Substitutions in a minibinder against a Winogradskyella nucleoside-triphosphatase

The starting design is a 72-residue helical minibinder, modelled with its first two helices and their connecting loop against a nucleoside-triphosphatase from Winogradskyella. All structures and binding effects described here come from computation rather than experiment.

Starting binder: MRDARALRRRILEHDPDDWDLEEIDRLKRLLEAGRADLPGSDASGAEREEFMRLFNAAMKIVLAAEAKKRAQ

Target, possibly one domain of the protein: MIYILTGDIRIGKTTALLDWCKNRSDTDGVLCPDDDKGKRYFLNIKSKNSYPLAANTNTEEDNIVSIGPFQFLKSSFQNANDYLVHCNEKRDYSYLIVDELGKLELKNVGLHDSAKHIVIQHENSKSHHIILVVRESLLSEIIEHYNISQYSVLRKEDLEILK

Binder R10, H14, W19 and L27 gather around target P69, while binder E23, R26, L27 and L30 lie against neighboring F70. Charged pairs surround this patch. Binder D20 and E22 meet target R135, binder E23 meets K103, and binder R26 and R29 meet D34. Binder D3 and D37 pair with target K39 and K37, respectively. Every substitution below is in the binder.

The first trial is R35L, at a helix 2 position with no steady target contact. It ranks better and is carried forward. The leucine makes no lasting contact either, so the interface does not explain the predicted gain.

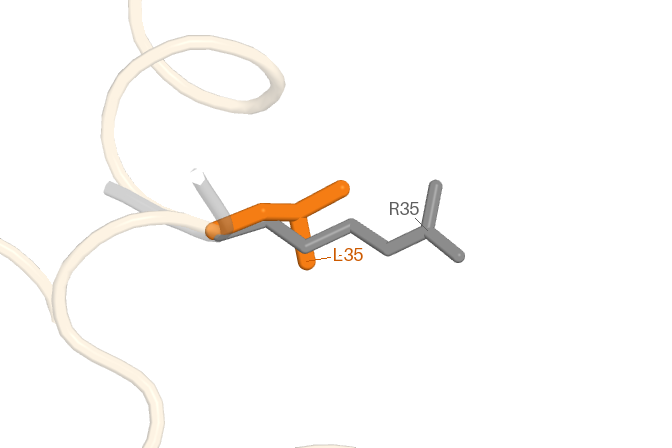
R35L, with no target residue near enough to draw; close-ups show old side chains in gray, new ones in orange and target residues in blue. In every panel, a dashed line is a polar contact in that particular model; the description keeps to bonds found in a majority of the models.

Trial 2, R26Y, replaces a helix 2 arginine that forms a salt bridge with target D34 and lies against F70 and the like-charged R40. The calculation strongly disfavors it. Tyrosine still touches R40 and F70 and hydrogen-bonds to the R40 backbone, but the salt bridge goes, as do the contacts of binder L30 with target G38 and binder A33 with target K37. The rigid ring may hold this end of the helix away from the target loop.

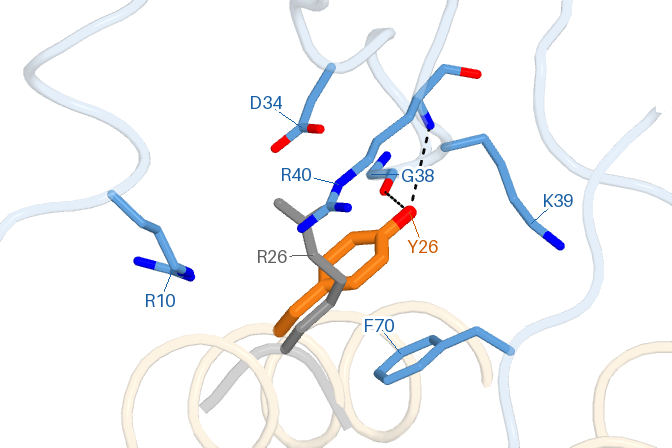
R26Y with target R10, D34, G38, K39, R40 and F70.

Trial 3 combines R10W+E22D+L27R. In helix 1, R10 hydrogen-bonds to the backbone of target P69 and rests on P69 and Q71. In helix 2, E22 touches target I9 and pairs with R135, and L27 covers P69 and F70. The result is a large predicted loss, with no reliable placement of the binder. Putting a charge on the nonpolar patch is one plausible cause, but the three effects cannot be separated.

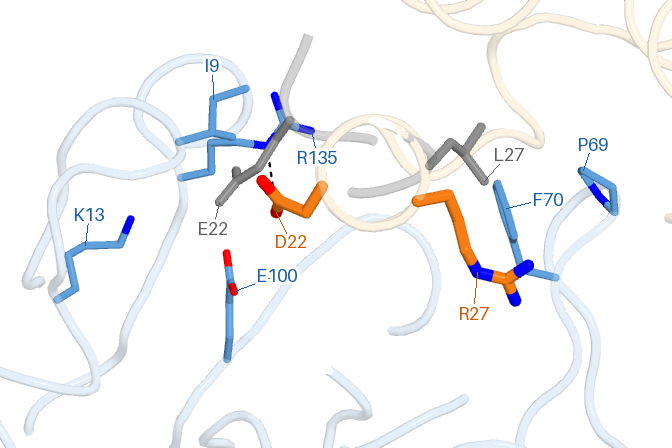
E22D and L27R with target I9, K13, P69, F70, E100 and R135.

Trial 4 makes L27F, changing only the leucine over target P69 and F70. It ranks far worse. Phenylalanine reaches the same residues, and binder I11 now touches P69, but binder L30 loses F70 and binder D20 no longer rests against R135. The site seems to have room for leucine, while a larger ring disturbs its neighbors.

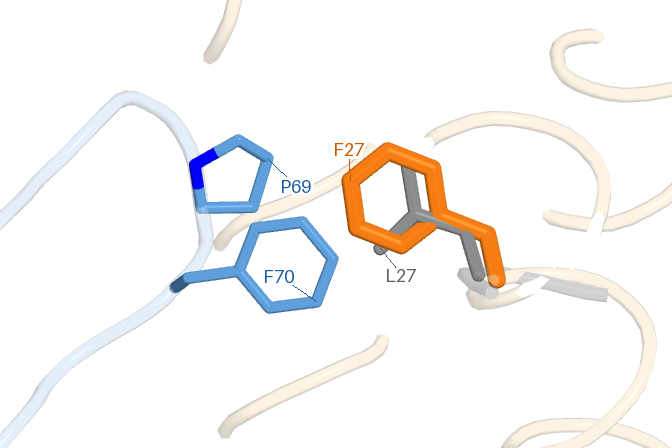
L27F with target P69 and F70.

In trial 5, A64R alters a helix 3 alanine that has no regular contact with the target. The ranking is essentially unchanged, and the substitution is not kept. Arginine finds no partner there, which probably accounts for the indifference.

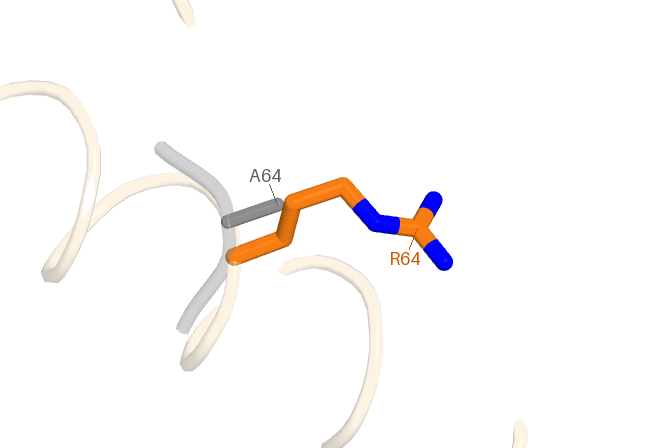
A64R, with no target residue within drawing range.

Trial 6 applies E22I+E23P+L30N along helix 2. E22 pairs with target R135, E23 pairs with K103 and touches F70, and L30 lies on G38 and F70. The variant is far inferior by the score, and its position on the target is uncertain. It removes acids facing basic residues, puts proline in a helix and makes a nonpolar contact polar. Any of these could contribute.

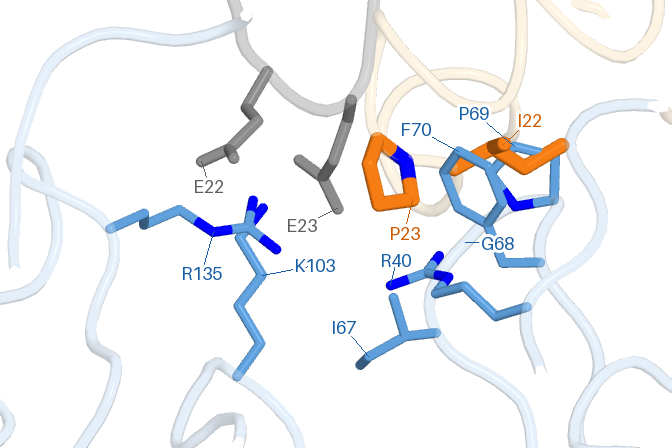
E22I and E23P, overlaid on the earlier design's pose, with target R40, I67, G68, P69, F70, K103 and R135.

Trial 7 is E23Q+R26Y+R29H, all in helix 2, where E23 forms a salt bridge with target K103 and both arginines pair with D34. A large predicted loss follows. Q23 keeps F70 and hydrogen-bonds to K103, Y26 sits as it did in trial 2, and H29 has no stable contact. R26Y was costly alone and may be enough to explain this, leaving the other substitutions unjudged.

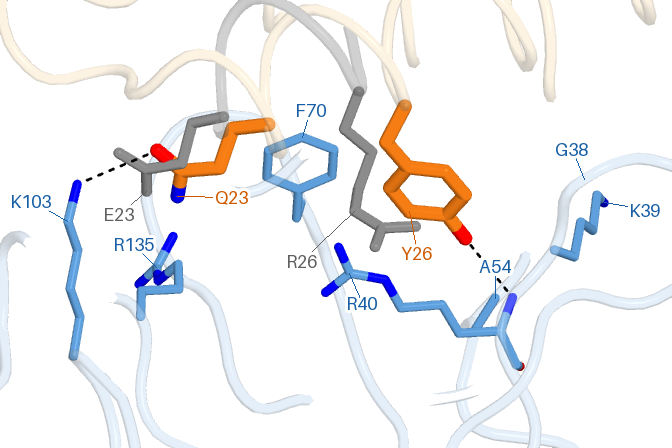
R26Y and E23Q with target G38, K39, R40, A54, F70, K103 and R135.

Trial 8, D18E, lengthens a loop residue whose backbone hydrogen-bonds to target K103. It ranks about level with the best design so far, which stays in place. The bond persists, and binder D20 gains a hydrogen bond to target S137. A contact made through the backbone presumably depends little on side-chain length.

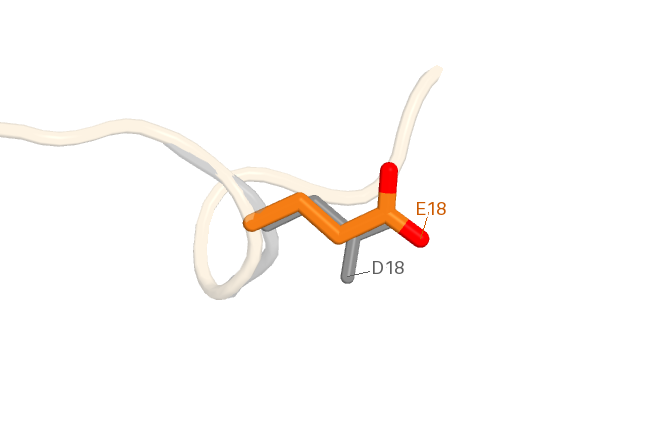
D18E, with no target residue close enough to appear.

Trial 9 makes R10Y at the helix 1 arginine that lies across target P69 and Q71 and bonds to the P69 backbone. It is heavily disfavored by the calculation, and no dependable pose emerges. Arginine's flexible reach and hydrogen-bond donors may be hard for a ring to replace. That would also fit trial 3, which had tryptophan here.

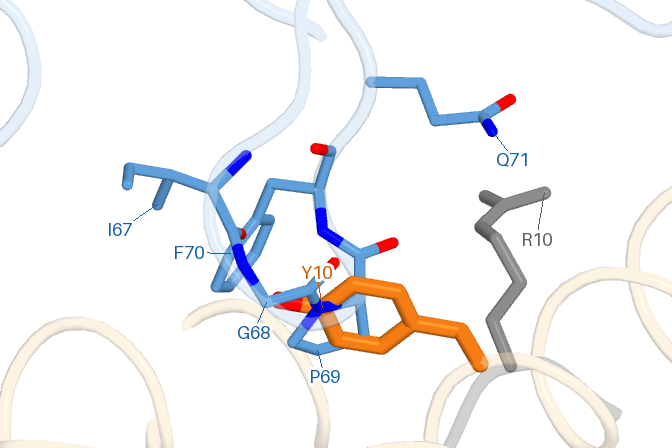
R10Y, overlaid on the earlier design's pose, with target I67, G68, P69, F70 and Q71.

Trial 10 brings R5M+E23D+I61T. R5 in helix 1 and I61 in helix 3 have no steady target contact, while E23 touches target F70 and pairs with K103. This is a predicted gain, and all three carry forward. M5 and T61 stay out of the interface, but D23 keeps F70 and forms salt bridges with both K103 and R135. Binder D20 bonds to target S137, binder L21 reaches I9, and binder R26 comes near the like-charged R135. The shorter acid may sit well between the basic residues, though its effect is not isolated.

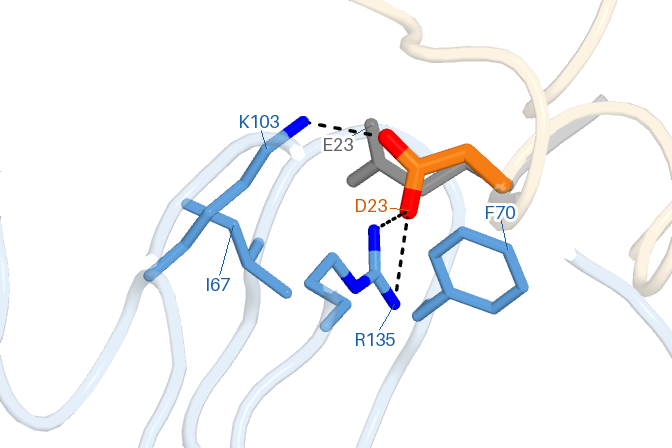
E23D with target I67, F70, K103 and R135.

In trial 11, E49A removes a helix 3 acid that does not consistently touch the target. The score barely moves, and E49 stays. Alanine makes no contact either, suggesting that this position matters little to the interface.

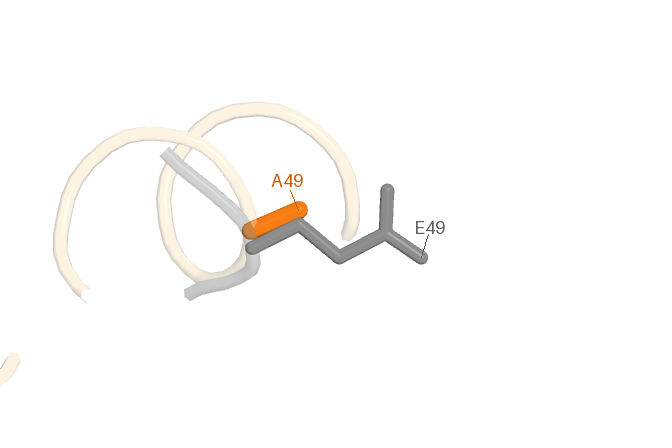
E49A, with no target residue nearby to draw.

Trial 12, L21I, changes the helix 2 leucine that now touches target I9. The calculation has no clear preference, so leucine remains. Isoleucine also meets I9, and either nonpolar shape appears adequate.

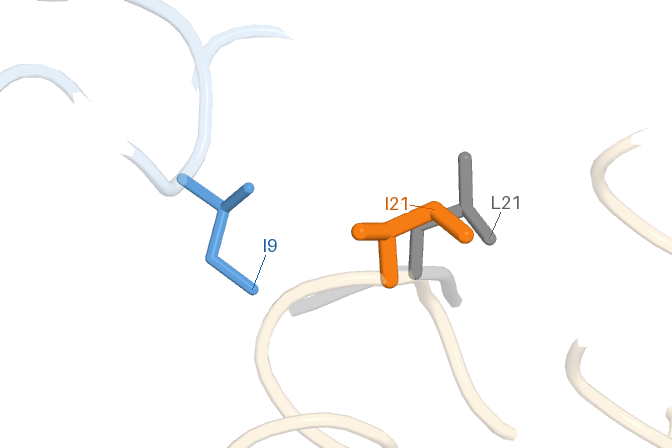
L21I with target I9.

Trial 13 is R26Q. The arginine pairs with target D34 and rests on R40 and F70, with the positive charges of R40 and R135 close by. The variant ranks about the same and is not adopted. Glutamine keeps F70 and hydrogen-bonds to the G38 backbone, while binder E22 gains a salt bridge with target K13 and binder L21 leaves I9. Relief from repulsion may offset the lost D34 pairing. Although the background differs, this suggests that tyrosine's cost came more from its shape than from the missing charge.

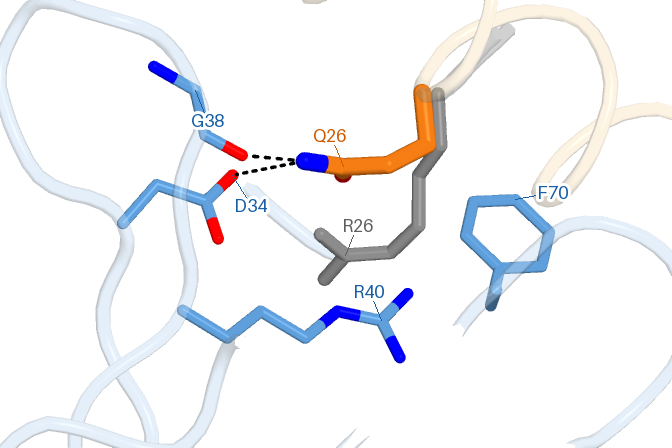
R26Q with target D34, G38, R40 and F70.

Trial 14, R8Q, neutralizes a helix 1 arginine with no persistent target contact. It is superior by the score and becomes the best design so far. Q8 makes no contact itself, though the salt bridge between binder D37 and target K37, seen in the starting design, reappears. Less positive charge may suit this largely basic site, but the contacts offer no direct explanation.

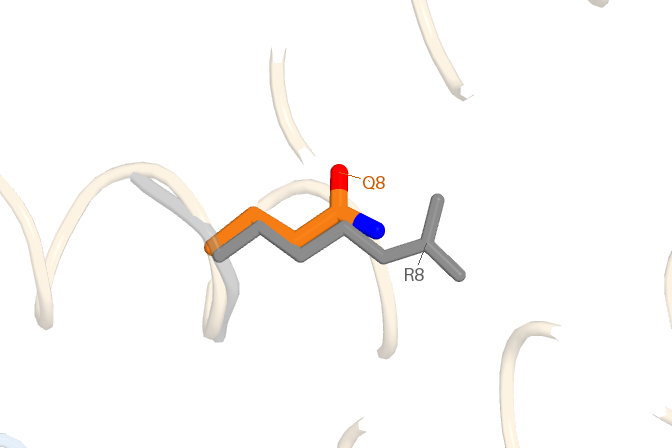
R8Q, with no target residue close enough to show.

Trial 15 combines D18E+D23E+L35K. Loop residue D18 bonds to target K103 through its backbone. In helix 2, D23 touches F70 and pairs with K103 and R135, while L35 has no steady contact. There is neither a clear predicted gain nor a loss, and nothing is kept. E18 retains the backbone bond, E23 pairs only with K103, and K35 finds no partner. Binder R26 also ends up farther from target R135. The result cautions against crediting D23 alone for trial 10.

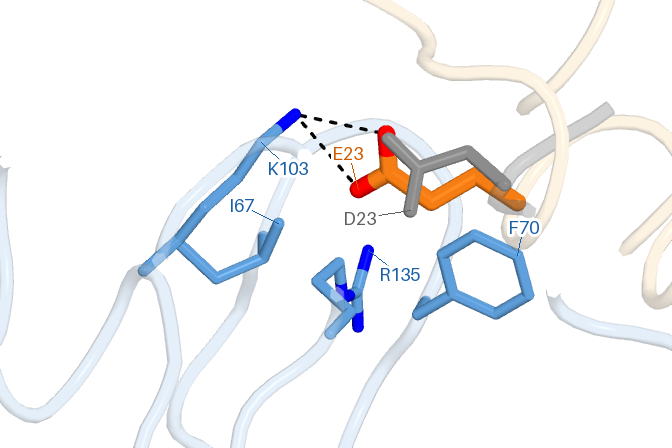
D23E with target I67, F70, K103 and R135.

Trial 16, R29F, replaces the helix 2 arginine whose contact is a salt bridge to target D34. The ranking holds level, and arginine is retained. Phenylalanine lies against target K37 and G38 instead, so new packing may make up for the lost charge pair.

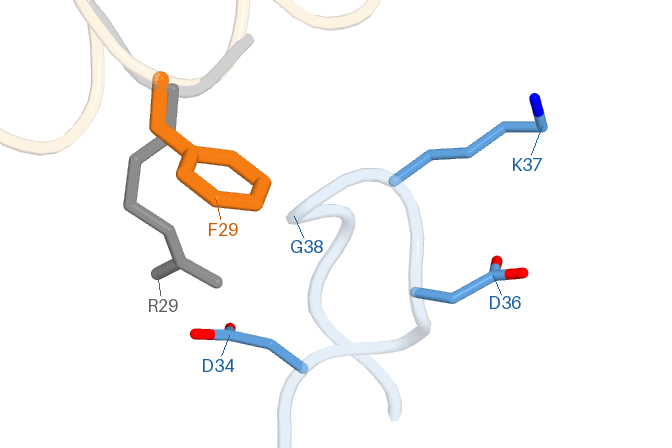
R29F with target D34, D36, K37 and G38.

The best design overall comes from trial 14 and carries R5M+R8Q+E23D+L35 in place of R35, together with I61T. It ranks far better than the start, and its interface is predicted with confidence. Of the changed residues, only D23 steadily touches the target, so contacts explain the improvement only in part.

Final binder: MRDAMALQRRILEHDPDDWDLEDIDRLKRLLEAGLADLPGSDASGAEREEFMRLFNAAMKTVLAAEAKKRAQ

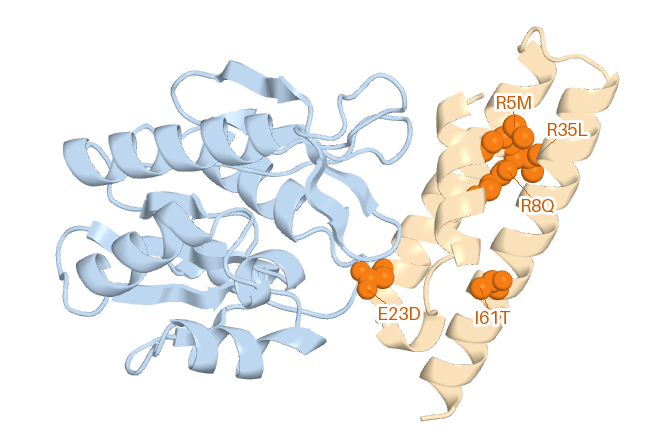
The final complex, with the target pale blue, the binder pale orange and side chains that differ from the start as orange spheres.

The predictions favor a close fit around target P69 and F70, with arginine at binder position 10 and leucine at 27. Binder I11, H14, W19 and L30 complete that cover, though none was substituted alone. Acids at binder 20, 22 and 23 complement target R135 and K103, and either aspartate or glutamate appears workable at 23. Binder D3 and D37 pair with target lysines in the final model, but their importance is untested.

Near target D34, the predictions accept a flexible polar side chain, arginine or glutamine, at binder 26, and arginine or phenylalanine at 29. Conservative changes at 18 and 21 are tolerated. The clearest things to avoid are tyrosine at 10 or 26 and phenylalanine at 27, each a large predicted loss by itself. Combinations that put a charge at 27, or strip the acids from 22 and 23 while adding proline, are also disfavored.